Mutating a minibinder against a bacterial carrier domain-containing protein

The binder covered a mostly helical surface of its target, a bacterial carrier domain-containing protein, where aromatic and aliphatic side chains lay among charged and polar ones. The 86-residue minibinder met this surface mainly through its third helix and third strand. All structures and binding outcomes described here were computed, not measured.

Target sequence: MQSKAIIGKYLEDTFLFDFDDTITADTDLFKAGVIDSFGYVRMMKFLEQQFGVEISAEDILTNILVSLTSIDEFVATKIAAVSA

Starting binder sequence: SNILRHKPEVKRLVSEFKLEMSLDEKLDLLKRLPGIEAYYNEDDPNYLIVEVNGEDEYEYEFENDDDLSRTLSMHFLMIRVELKAQ

This is the structural model for those sequences.
Amino acid sequence: MQSKAIIGKYLEDTFLFDFDDTITADTDLFKAGVIDSFGYVRMMKFLEQQFGVEISAEDILTNILVSLTSIDEFVATKIAAVSA
Amino acid sequence: SNILRHKPEVKRLVSEFKLEMSLDEKLDLLKRLPGIEAYYNEDDPNYLIVEVNGEDEYEYEFENDDDLSRTLSMHFLMIRVELKAQ
């Protein structure tokens, strides 16, 4: 299963919404009111466990992680770094 | 979001956060946030439960004190991100 599909499914199931024409992969999930900062930390712990990566304070400070697309791109970067 | 119901106080408290704070200092700061109830899971002390305004509940698994400390740092940083998104 592709990482974007895994992450997207997790978000839908955990925060009880469906991606559609209104809430898309590029939608800012904070502004849409779908997720808050605490839910985001829960998601980050999921990403670490699911993909075997570690998310640091620097990662949060230097990355824009508000949409499915940006989260997936970030995760892909972390996975590549682990494999290097 | 639910935490932003008390935005001025949240902003003030989150500004006190520093990465070098001890675990105890981070836990204290979390518990001072308006509308926050934080406690360990009754059946498994490796889970921190955070309730926001009695409406939302989040469960965070941690392996040890260092992992919990990092998880709390994530909380404060993500609150800052949410504040800026407004």

The first trial made Y60F in strand 3 of the starting design. The tyrosine had hydrogen-bonded to the backbone of target Phe38 and rested against Val41 and Arg42. Predicted affinity after Y60F was essentially unchanged, and the mutation was dropped. Phenylalanine kept only the Val41 contact, suggesting that the hydroxyl's bond contributed little.

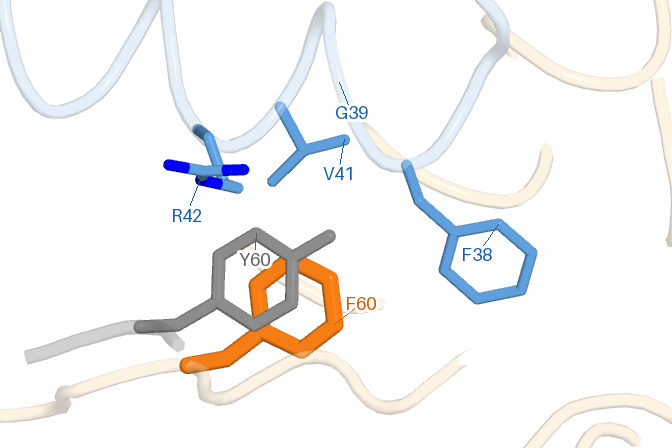
Y60F is shown near target Phe38, Val41 and Arg42, with the old side chain gray, the new one orange and target residues blue. Here and below, any dashes link polar atoms that lie close in one sampled model; some don't hold up in repeat predictions, and the text doesn't count them.

The second trial paired K7R in helix 1 with R70K in helix 3. Binder Lys7 had no stable target contact, while Arg70 formed a salt bridge with target Glu48, bonded to the Ile55 backbone and sat near the like-charged Lys45. Compared with the starting design, the pair was predicted to enhance affinity, and this variant became the current lead. Binder Lys70 kept both favorable interactions without the close approach to target Lys45, and binder Arg7 made no lasting contact. Reduced repulsion was a plausible cause, although neither mutation was tested alone.

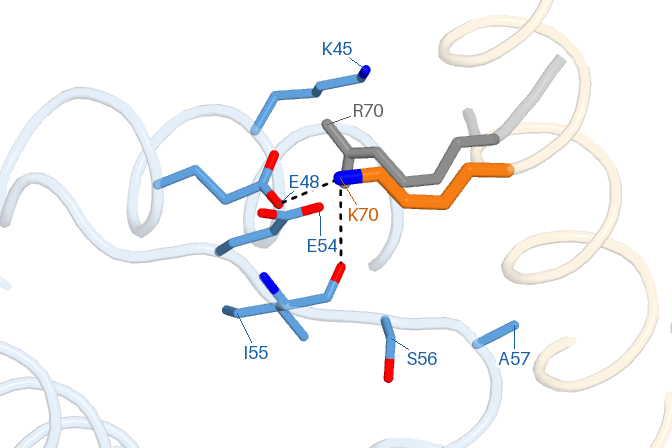
R70K is shown with target Lys45, Glu48 and Ile55.

The third trial made M74D in helix 3, where methionine lay against target Met44, Ile55, Ser56, Ala57 and Ile60. The mutation made the modelled binding worse and was discarded. Aspartate touched target Val41, Met44 and Ile60, and probably paid a price for shedding water among these nonpolar side chains.

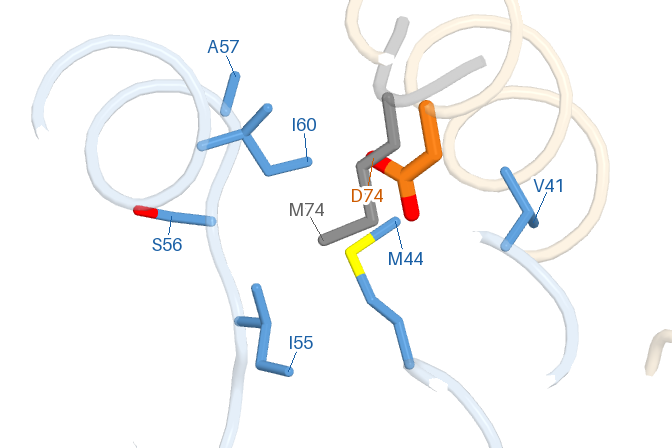
M74D is shown with target Val41, Met44, Ile55 and Ile60.

The fourth trial made A85S near the end of helix 3, where alanine touched target Phe30 and Lys31. The variant was expected to bind on par with the current lead and was not kept. Serine still touched Phe30, so this position appeared to tolerate a small polar group.

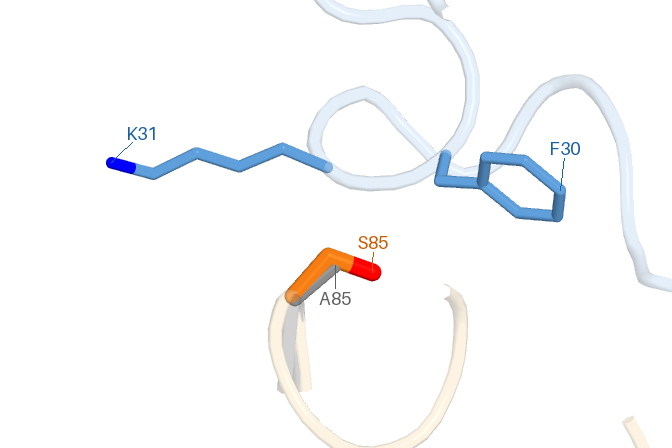
A85S is shown with target Phe30 and Lys31.

The fifth trial, M74R, again replaced the methionine lying against target Met44, Ile55 and Ile60. M74R pushed predicted binding downward, so methionine stayed. Arginine formed a salt bridge with target Glu48 and bonded to the Ile55 backbone, but binder Lys70 lost its own bond to that backbone. With both charges disfavored, the site seemed to prefer a hydrophobic side chain.

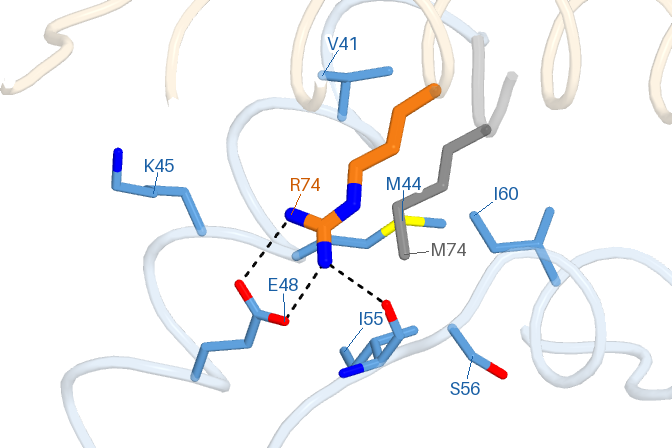
M74R is shown with target Met44, Glu48, Ile55 and Ile60.

The sixth trial made E82L in helix 3. The glutamate had hydrogen-bonded to the backbone and side chain of target Ser37 while touching Phe30 and the like-charged Asp36. With E82L, the binder's predicted engagement was severely impaired, and glutamate was retained. Leucine touched Phe30 and Ser37, but its side chain could not hydrogen-bond. Those bonds apparently outweighed any repulsion from Asp36.

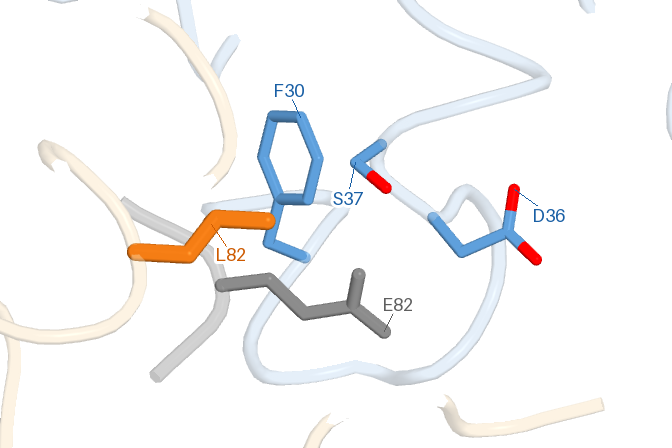
E82L is shown with target Phe30, Asp36 and Ser37.

The seventh trial made I79A in helix 3, where isoleucine only grazed target Ser37. Computed affinity after I79A was reduced, and the mutation was set aside. Alanine grazed Ser37 too, so direct contacts did not explain the loss. Binder His75 lost its hold on target Ser37, hinting that isoleucine helped position nearby residues.

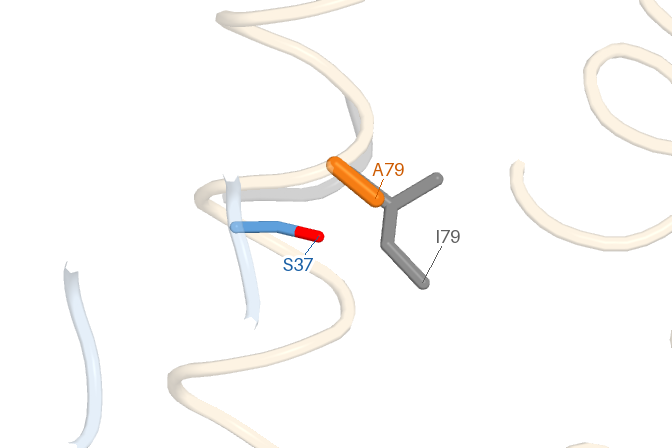
I79A is shown with target Ser37.

The eighth trial combined two loop mutations, S1R and L19W. Binder Ser1 had touched target Asp36, and binder Leu19 had touched target Leu61. Compared with the current lead, the pair was predicted to reduce affinity, and neither was kept. Arginine only brushed target Gly33 and Val34, and tryptophan rested on Ala57. Binder Thr71 also lost its hydrogen bond to target Lys45, but the decline could not be assigned to either mutation.

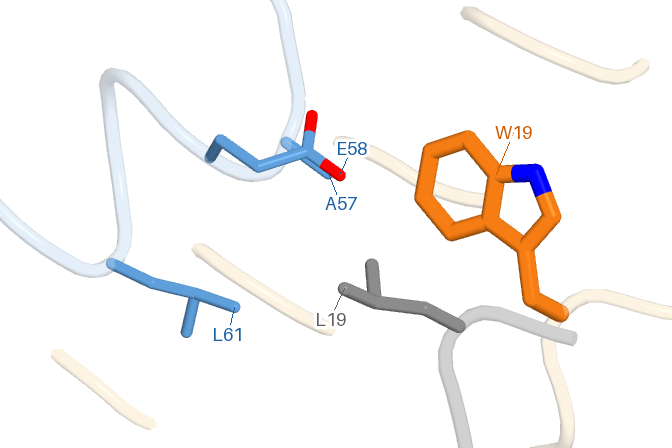
L19W is shown with target Ala57, Glu58 and Leu61.

The ninth trial joined Y60R in strand 3 with I79Y in helix 3. In the current lead, the tyrosine lay against target Phe38 and the isoleucine skimmed Ser37. Together the mutations made modelled binding far worse, and both were dropped. Neither new side chain could be placed reliably, leaving no contacts from which to infer a cause.

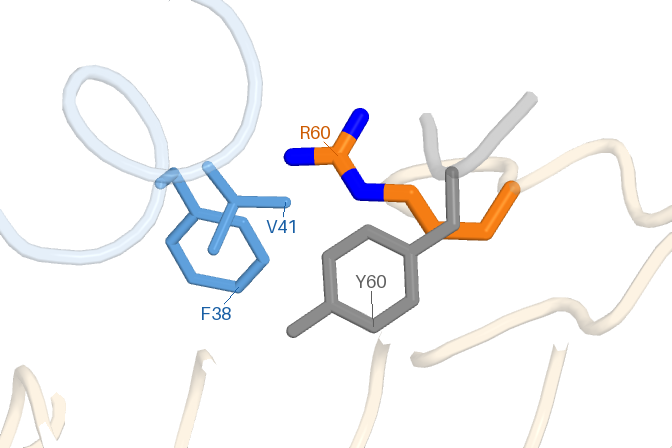
Y60R is shown with target Phe38 and Val41.

The tenth trial made H75M in helix 3, where histidine hydrogen-bonded to target Ser37 and also touched Phe38 and Val41. The variant was expected to bind more strongly than the current lead and took its place. Methionine gave up Ser37 but kept Phe38 and Val41, whose nonpolar surface probably suited a flexible hydrophobic chain. Binder Ile36 also regained contact with target Phe38, and binder Tyr58 recovered a hydrogen bond to target Asp36.

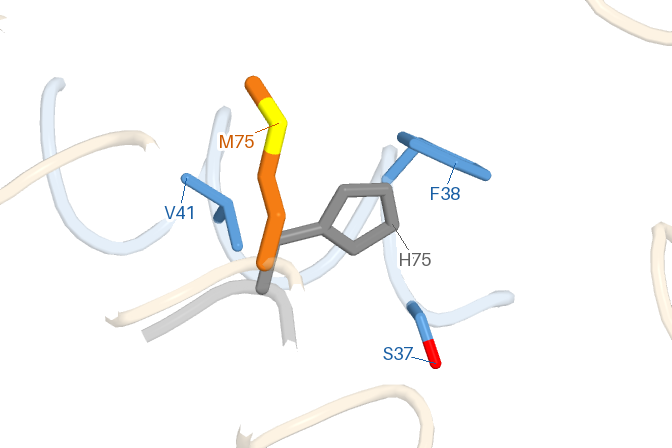
H75M is shown with target Ser37, Phe38 and Val41.

The eleventh trial made A38I in the binder's first strand, at an alanine with no persistent target contact. The mutation moved predicted binding almost nowhere and was left out. Isoleucine made no lasting contact either, which likely explained the indifference.

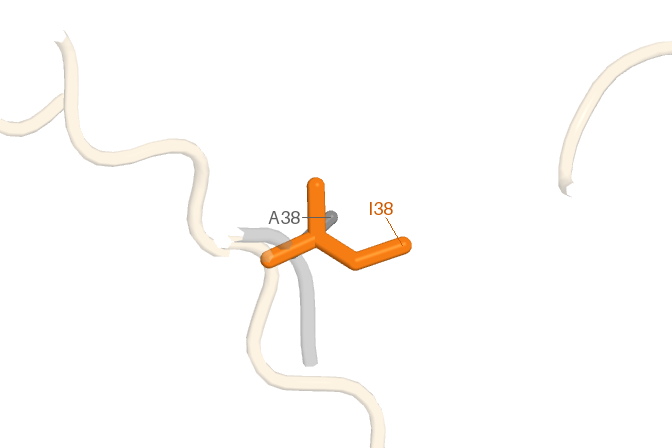
A38I is shown with no target residue close enough to draw.

The twelfth trial made M78A in helix 3. The methionine had touched target Phe30, Ser37, Tyr40, Val41 and Ile60, with a backbone hydrogen bond to Ser37. Once the binder took on M78A, its predicted engagement was enhanced, and this became the current lead. Alanine kept the backbone bond and touched only Ser37 and Tyr40, while binder Met74 gained contact with target Ile55 and Ser56. The smaller residue may have let the helix settle more comfortably, a reminder that a side chain can touch widely yet fit imperfectly.

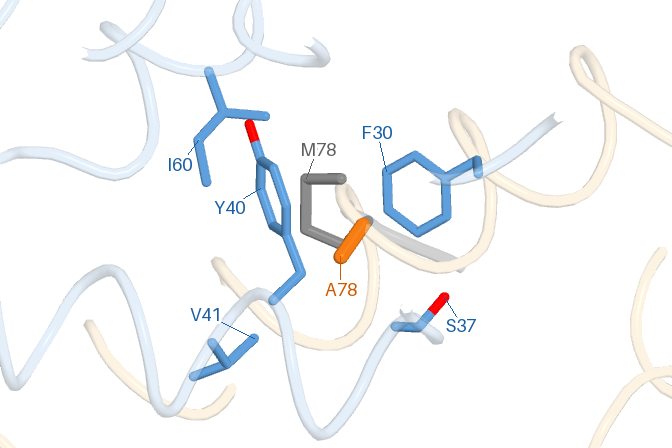
M78A is shown with target Phe30, Ser37, Tyr40, Val41 and Ile60.

The thirteenth trial, A78S, replaced that new alanine beside target Ser37 and Tyr40. Predicted affinity after A78S was reduced, so alanine stayed. Serine made the same contacts, which left the loss unexplained, though partly burying a hydroxyl may have been costly.

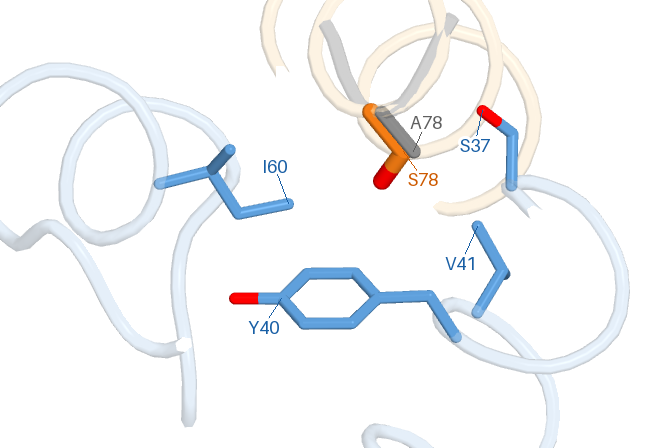
A78S is shown with target Ser37, Tyr40, Val41 and Ile60.

The fourteenth trial made L77W in helix 3, where leucine lay against target Ala57, Ile60 and Leu61. Compared with the current lead, L77W was predicted to reduce affinity and was rejected. Tryptophan reached the same residues, so its bulk brought no new partners and perhaps strained the fit.

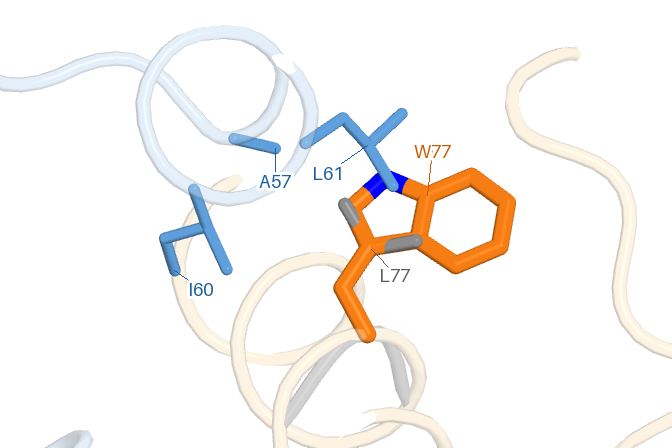
L77W is shown with target Ala57, Ile60 and Leu61.

The fifteenth trial, L77T, changed the same leucine on the same nonpolar patch. The modelled binding was about the same, and leucine was retained. Threonine lost target Ala57 but held Ile60 and Leu61, suggesting that this position tolerated shrinking better than growing.

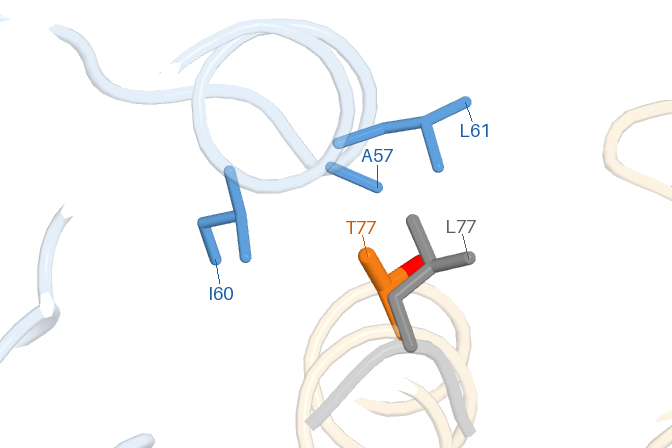
L77T is shown with target Ala57, Ile60 and Leu61.

The sixteenth trial combined Y58R in strand 3 with I79Q in helix 3. The tyrosine had hydrogen-bonded to target Asp36 and touched Phe38 and Arg42, while the isoleucine touched target Ser37 and shared a backbone hydrogen bond with it. The variant was expected to bind far more weakly than the current lead and was discarded. Arginine formed a salt bridge with Asp36 but lost the ring's packing, and glutamine touched Ser37 without the backbone bond. Either loss could have mattered, since the mutations were not separated.

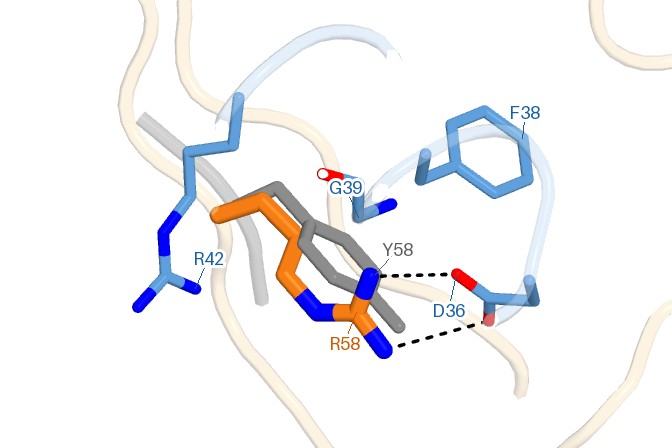
Y58R is shown with target Asp36, Phe38 and Arg42.

The best design overall came from the twelfth trial and carried K7R, R70K, H75M and M78A. It was predicted to bind far better than the starting design, with a confidently modelled interface.

Final binder sequence: SNILRHRPEVKRLVSEFKLEMSLDEKLDLLKRLPGIEAYYNEDDPNYLIVEVNGEDEYEYEFENDDDLSKTLSMMFLAIRVELKAQ

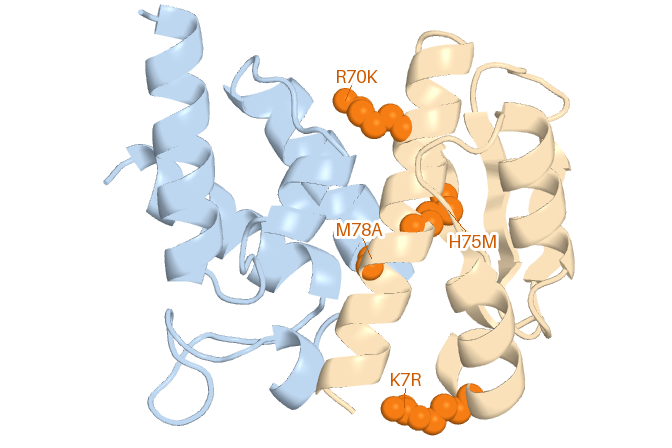
The final complex is shown with the target pale blue, the binder pale orange and side chains that differ from the start as orange spheres.

Taken together, the predictions favored a binder that covered target Phe38, Val41, Met44 and Ile60 with nonpolar side chains. On binder helix 3, that meant methionines at 74 and 75, a small nonpolar alanine at 78, a modestly sized leucine or threonine at 77, and isoleucine retained at 79. Binder Ile3, Ile36, Val50, Val52 and Tyr58 gathered around target Phe38, and either tyrosine or phenylalanine served at binder position 60.

Among polar contacts, the predictions most clearly favored binder Glu82 hydrogen-bonding to target Ser37. Binder Lys70 paired with target Glu48 also looked favorable, though it arrived alongside K7R. The changes to avoid were charge at 74, a bulky ring at 77, serine at 78, truncation to alanine at 79 and especially loss of the hydrogen bonds at 82. Arginine at 58 or 60, each tested only with a change at 79, also warranted caution, as did the S1R and L19W pair.